# A nanobody against 6-carboxy-5,6,7,8-tetrahydropterin synthase

The most distinctive residue of the site was a glycine, set between two histidines on a strand of the target, bacterial 6-carboxy-5,6,7,8-tetrahydropterin synthase. Facing it was a nanobody of 121 residues.

Target sequence: MFYVTKEFTFDAAHKLLSYHGKCENLHGHTYKLRVTVYGKPDDEGMVIDFIELKKMVKNNVLNKLDHSYINEFIEQPSAENISKWIYDRLKPVIDNDRRELHEITLWETPTSFVCYKGENK

Starting nanobody: EVQLVESGGRLVRTGGSLRLSCAASGFTSNHIFVGWFRQAPGKEREVVAAIMTNTGFAWHADFVKGRFTISRDNAKNTVYLQMNSLKPEDTAVYYCAAKDMDSHSEGWAYWGQGTQVTVSS

Predicted structure:
């Protein structure tokens, strides 16, 4: 069994509403996204083809998030909520009988990140 | 040296139109998030619109949607704010601000000196 990972970047803007409703500041970030897949190699010796993984992430996540105002589709776009949104969109397209989406890591800044491994069942 | 210079602020009548310009210099790329802010007397500074200059992705605050349009001319290193259907409430000093998206610094790092917009009855 192997952990296979690929990293991506995207630019997006968001606002976070405070509890008090003040200081609605527009923030632009270059996010870093790490996608980790866990599983068995196939007959070609791969858990997932990196070109295929790239296409899955671009088509299901980055086409929506990159160059976007995230509040349009995530009501409170904290790093936690964005990471969960990403995970939920990738899980059904990645998972099969041989492999599963293991972890999403999302950096909002170079030093601040969130890890999401899905909900416990 | 990064510099932002606003121009175009003046006195206009209610219902009139005005275009503000923000000339940017000293940036090494067009991967820049540029925003227009305004501050009325006794009010907090607020973001009006923003644009990603490399792609033209634009965001507008709800209170200006349909009236104001942010745009860019990368050949001139200039970002514009077209203001239509002006109201007395739009009276403020308008500031251009920028973030270099390739920088790891947080927030709006560069600010212009501001240009006054006055909307009369």

All structures and effects on binding were computed, and none was measured. Numbering runs sequentially along each chain and follows no antibody scheme.

In the starting model, the binder's F33 lay against that glycine, G28, and the target's L26. Binder residues V47, W59 and W108 also met L26, while H31 and M52 met the target's D11. In CDR2, T55, F57 and W59 covered the target loop from H67 to Y69. In CDR3, K99 and M101 followed the target strand from G28 to T30, and H104 reached the target's P110. Each candidate was made from the best design so far, the baseline, and compared with it.

## CDR2 and the H67 loop

In the candidate with G to D at position 56, the binder's predicted hold on the target was stronger. The glycine had made no lasting contact, whereas the aspartate hydrogen-bonded to the target's H67, a natural pairing of carboxylate and imidazole. The binder's F33, M52 and F57 also gained packing against the target's H27, A12 and A13, respectively, so the benefit may have come partly from a closer overall fit. D56 entered the baseline.

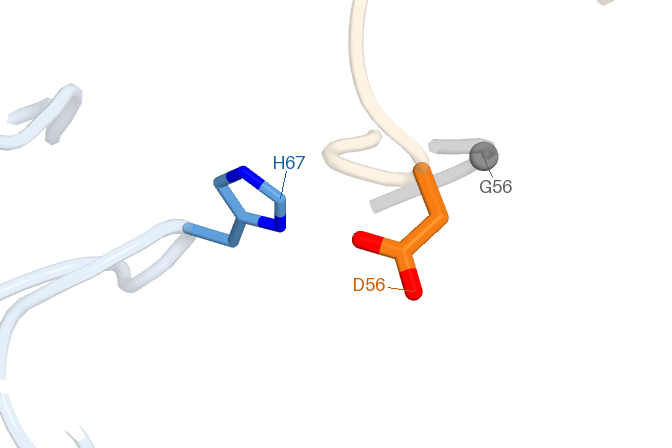
G to D at position 56 beside the target's H67, with the old residue in gray, the new one in orange and target residues in blue. Each close-up shows one of several predicted models, with close polar atoms joined by dashes; only those that persist from model to model count as bonds in the text.

## CDR3, CDR1 and the strands carrying D11 and T30

When S to T at position 103 was introduced, modelled binding stayed about the same. Both side chains only grazed the target's P110 from CDR3, so the extra methyl group apparently had little to rest on. The baseline kept its serine.

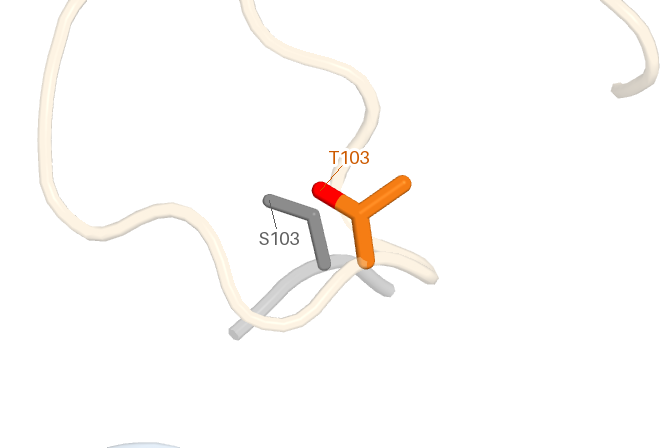
S to T at position 103, with no target residue near enough to be drawn.

Also within CDR3, M to N at position 101 sharply decreased predicted affinity. In the baseline, the methionine lay against the target's D11 and H29. The candidate had no reliable docked arrangement, so its contacts could not be read, but a short, polar amide would plausibly fail to fill the space taken by a long, flexible, nonpolar chain. M101 stayed.

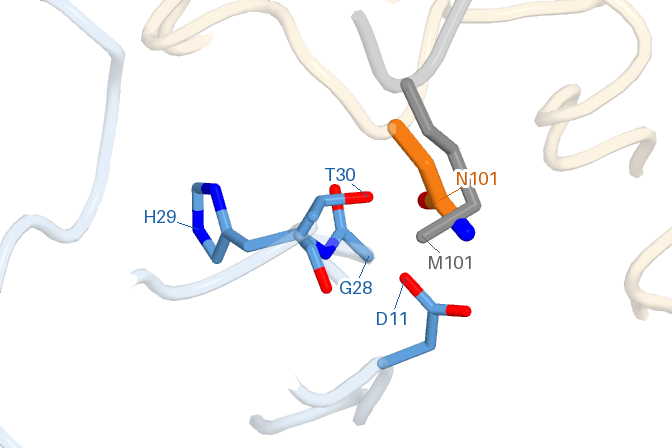
M to N at position 101, laid onto the earlier design's pose, with the target's D11, G28, H29 and T30.

In the candidate combining H to R at position 31 with W to F at position 108, the computed hold was weaker. In CDR1, the arginine replaced a hydrogen bond to the target's D11 with a salt bridge and added a hydrogen bond to its T30. The binder's M101 also gained contact with the target's G28. In CDR3, however, phenylalanine lacked the indole NH that had bonded to the backbone of the target's L26, and it scarcely reached that residue. This loss may have outweighed the gains, although the mutations were not separated. Neither was kept.

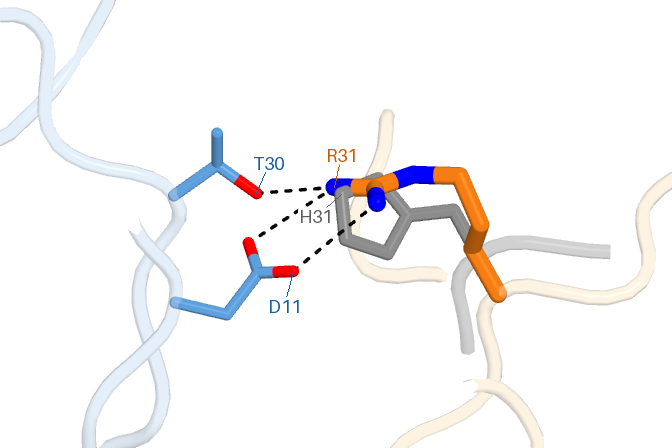
H to R at position 31, with the target's D11 and T30.

When M to H at position 101 and W to Y at position 108 were introduced together, binding was predicted to weaken. The histidine only brushed the target's H29, T109 and P110, giving up the methionine's packing. The tyrosine preserved the bond to the target's L26 backbone and leaned on its E24.

The whole binder shifted, bringing framework residues F37 and R45 to that same glutamate, while M52, T55 and F57 lost their respective contacts with the target's A12, H67 and S68. The new contacts seemed a poor exchange for the old, whichever mutation drove the movement, and the baseline stood.

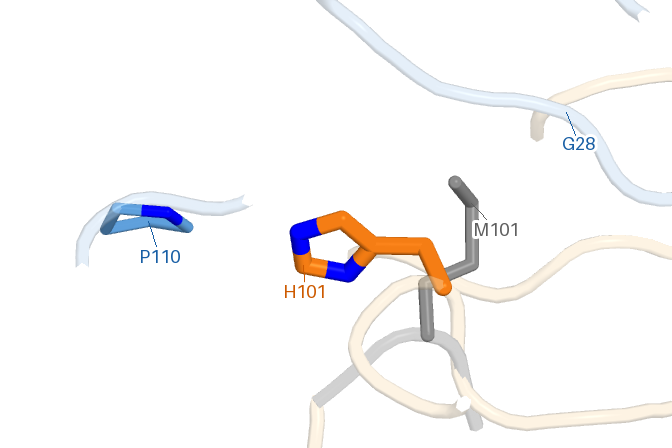
M to H at position 101, with the old binder laid onto the new pose beside the target's G28 and P110.

## The CDR2 face and the middle of CDR3

Within CDR2, F to S at position 57 greatly decreased predicted affinity. The phenyl ring had bridged the target's A13 and its loop residues H67, S68 and Y69. With serine, the binder could not be placed with confidence, probably because so small a side chain could not replace that broad packing surface. F57 was retained.

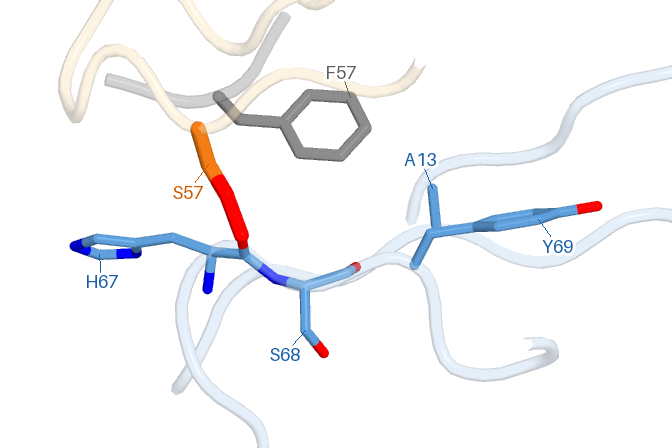
F to S at position 57, with the target's A13, H67, S68 and Y69.

In the candidate with A to T at position 58 and D to R at position 102, the modelled hold was stronger. Position 58, in CDR2, made no persistent contact before or after. In CDR3, the aspartate had hardly reached the target's T30, while the longer arginine lay against it. Elsewhere, the binder's N54 gained a hydrogen bond to the target's D11, and its F33 and M101 gained packing against the target's A13 and G28, respectively. The arginine offered the more visible explanation, but an indirect effect of the threonine could not be excluded. Both were carried forward.

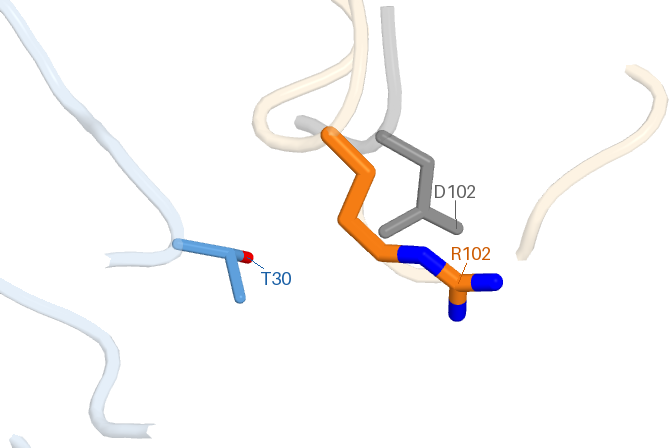
D to R at position 102, with the target's T30.

With M to Q at position 101 and S to D at position 103, computed binding weakened. The glutamine kept the main-chain bond to the target's T30 and the packing against its H29. It added hydrogen bonds to the target's D11 and T30 but lost packing against D11 and G28. The aspartate, like the serine, only skimmed the target's T109 and P110. Burying an amide means stripping away its water, which the new bonds may not have repaid, though the added charge at 103 could also have contributed. Both were dropped.

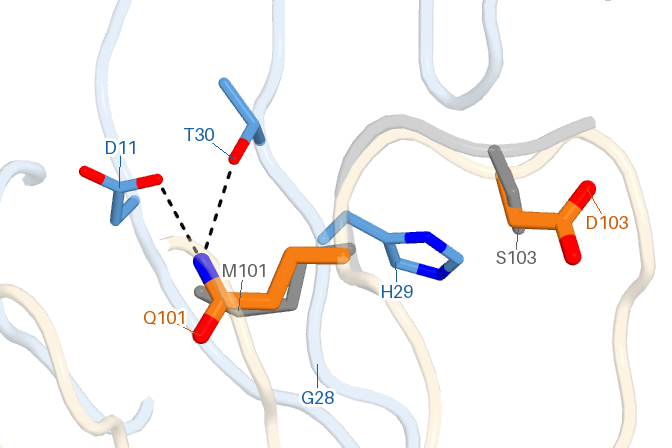
M to Q at position 101 and S to D at position 103, with the target's D11, G28, H29 and T30.

## The G28 patch and the surrounding loops

Within CDR1, F to Y at position 33 caused a large fall in predicted affinity. The phenylalanine had nestled among the target's A13, L26, H27 and G28, where the glycine's lack of a side chain would let a ring approach the backbone. The tyrosine candidate gave no dependable pose, suggesting that the added hydroxyl found either no room or no partner. The baseline kept F33.

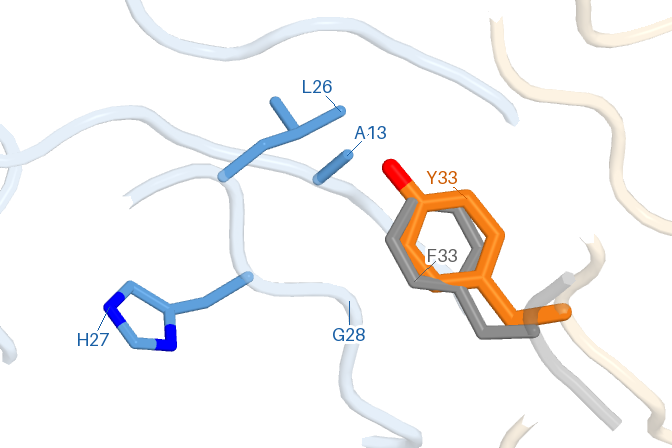
F to Y at position 33, with the target's A13, L26, H27 and G28.

In the candidate with T to G at position 55 and H to Q at position 104, the predicted hold was stronger. In CDR3, the histidine had by now only lightly touched the target from T109 to T111. The more flexible glutamine settled against P110 and T111 and hydrogen-bonded to the latter.

In CDR2, the glycine gave up the threonine's packing against the target's H67, and the binder's D56 lost its bond to that histidine. In exchange, H67 gained packing from the binder's M52 and a hydrogen bond from the backbone of its N54. Either region could have supplied the improvement, and both mutations joined the baseline.

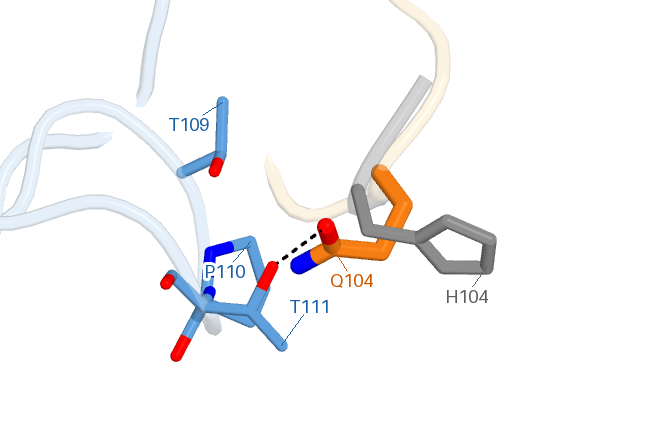
H to Q at position 104, with the target's T109, P110 and T111.

When F to R at position 33 was introduced, modelled binding weakened severely, and no trustworthy pose emerged. A long, charged side chain was presumably a poor substitute for the ring that had fitted against the target's A13 and L26 to G28. The mutation was discarded.

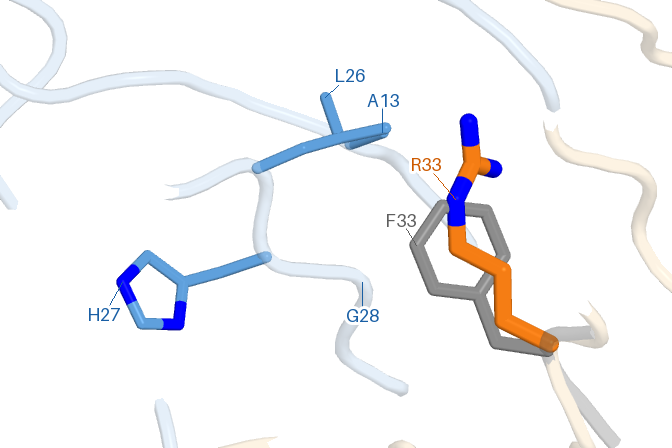
F to R at position 33, laid onto the earlier design's pose, with the target's A13, L26, H27 and G28.

Together, H to N at position 31 and D to Q at position 56 left predicted affinity essentially unaltered. The asparagine preserved the histidine's hydrogen bond to the target's D11, and the glutamine, like the aspartate in this baseline, only grazed the target's H67. The binder's N54 lost its bond to D11, and its E106 came near the like-charged E108 of the target, without evident net cost. The baseline was unchanged.

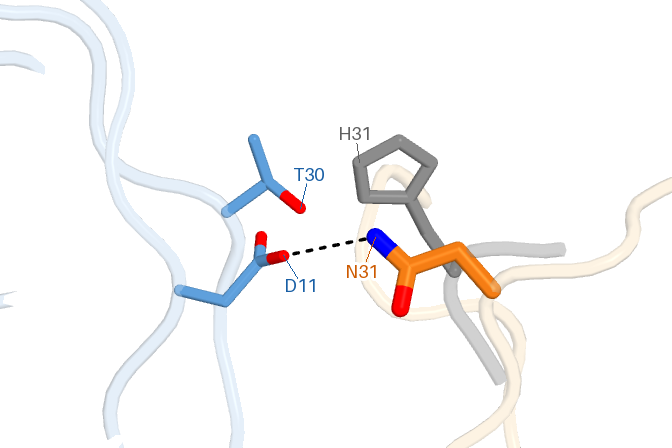
H to N at position 31, with the target's D11 and T30.

In the candidate with F to I at position 33 and G to E at position 55, the computed hold was weaker. Isoleucine, although nonpolar, reduced the ring's broad packing to a glancing contact with the target's G28. The glutamate packed against and hydrogen-bonded to the target's H67, but brought negative charge near its D11. The binder's N54 also lost its bond to D11 and its backbone bond to H67. Poor shape at 33 and repulsion at 55 were both plausible causes, and neither mutation was kept.

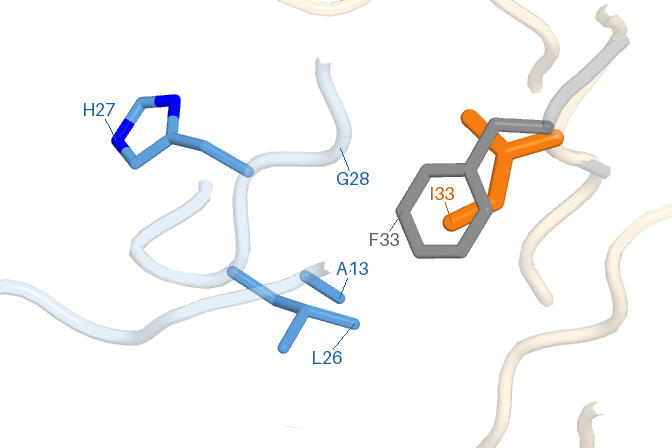
F to I at position 33, with the target's A13, L26, H27 and G28.

## Around H27, H67 and D11

With E to V at position 106, in CDR3, binding was predicted to stay about the same. The glutamate's backbone had hydrogen-bonded to the target's H27, whereas the valine rested against that residue, apparently an even trade. E106 remained.

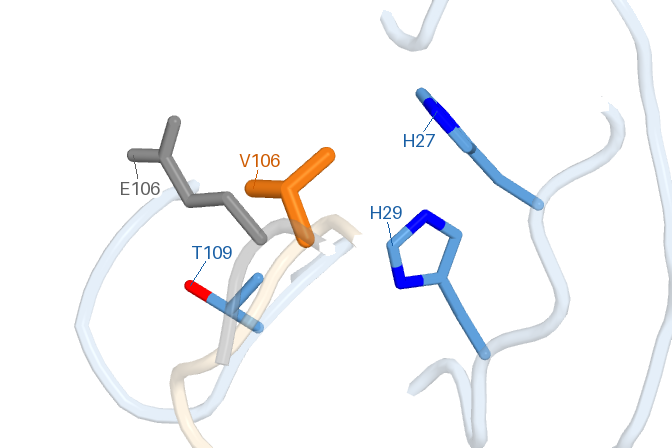
E to V at position 106, with the target's H27, H29 and T109.

Within CDR2, N to T at position 54 did not appreciably alter modelled affinity. Threonine, also small and polar, kept the side-chain and backbone bonds to the target's H67 but not the bond to its D11, which therefore seemed dispensable. Meanwhile, the binder's Q104 exchanged packing against the target's P110 for a bond to the backbone of T111. The baseline kept N54.

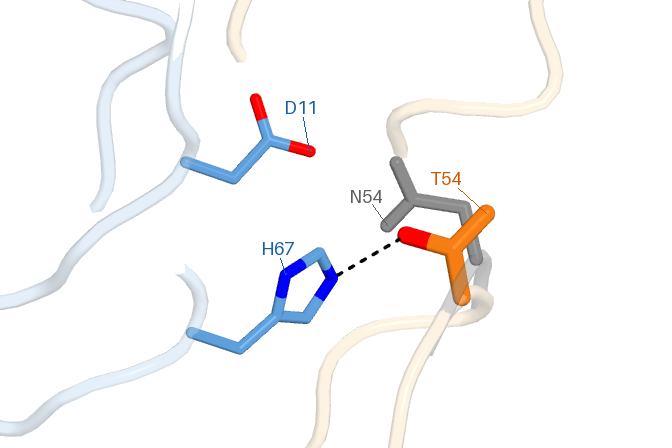
N to T at position 54, with the target's D11 and H67.

In the candidate with M to L at position 52 and M to Y at position 101, the predicted hold was far weaker. M52 had lain against the target's D11, A12, A13 and H67, and M101 against its D11, G28 and H29. No credible pose remained to show what the replacements did. A branched leucine and a bulky tyrosine may have been unable to follow surfaces that suited flexible methionines, though their shares of the loss were unknown. Both methionines stayed.

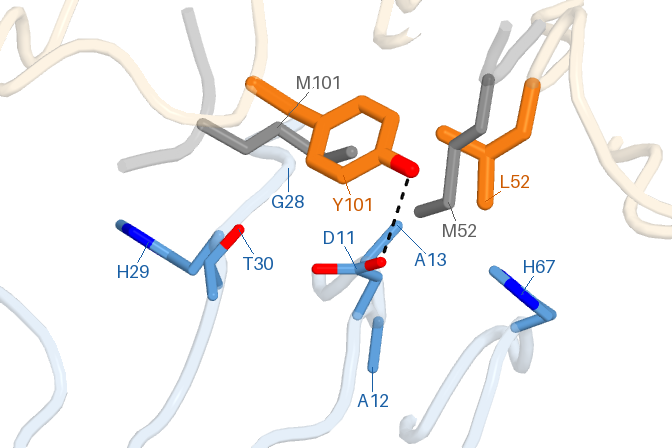
M to Y at position 101 and M to L at position 52, with the target's D11 to A13, G28 to T30 and H67.

## The whole interface

The best design of the series carried T to G at position 55, G to D at 56, A to T at 58, D to R at 102 and H to Q at 104. Its predicted binding was far better than that of the starting nanobody, and its interface was modelled with confidence.

Final nanobody: EVQLVESGGRLVRTGGSLRLSCAASGFTSNHIFVGWFRQAPGKEREVVAAIMTNGDFTWHADFVKGRFTISRDNAKNTVYLQMNSLKPEDTAVYYCAAKDMRSQSEGWAYWGQGTQVTVSS

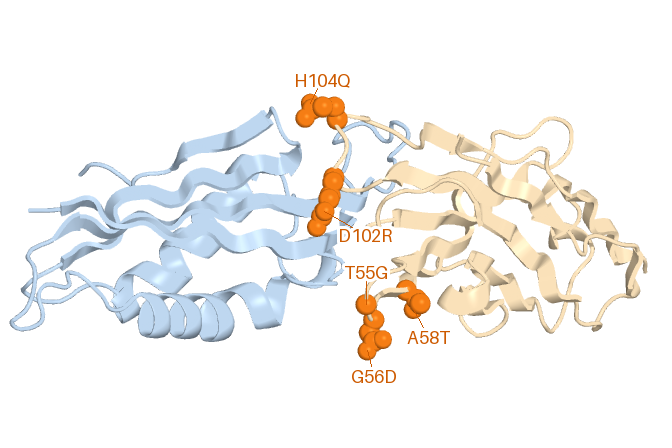
The final complex, with the target in pale blue, the binder in pale orange and side chains that differ from the start as orange spheres.

The predictions favored a closely fitted, nonpolar core on the binder: phenylalanine at 33 over the target's G28, phenylalanine at 57 against its H67 to Y69 loop, and methionine at 101 between its D11 and H29. A single mutation at any of these positions could be very costly. The binder's M52 and W108 also seemed worth preserving, though they were changed only in pairs, and its V47 and W59 made contacts that went untested.

Around that core, the predictions favored polar side chains with enough reach, namely arginine at 102 against the target's T30 and glutamine at 104 against its P110 and T111, each assessed alongside another mutation. Aspartate at 56 helped on its own, although its hydrogen bond later disappeared. Positions 31 and 54 accepted other compact hydrogen-bonding residues, while 103 and 106 tolerated threonine and valine, respectively. The models argued against shrinking, enlarging or adding polarity to the core side chains, even for extra hydrogen bonds, and more tentatively against placing negative charge beside the target's D11.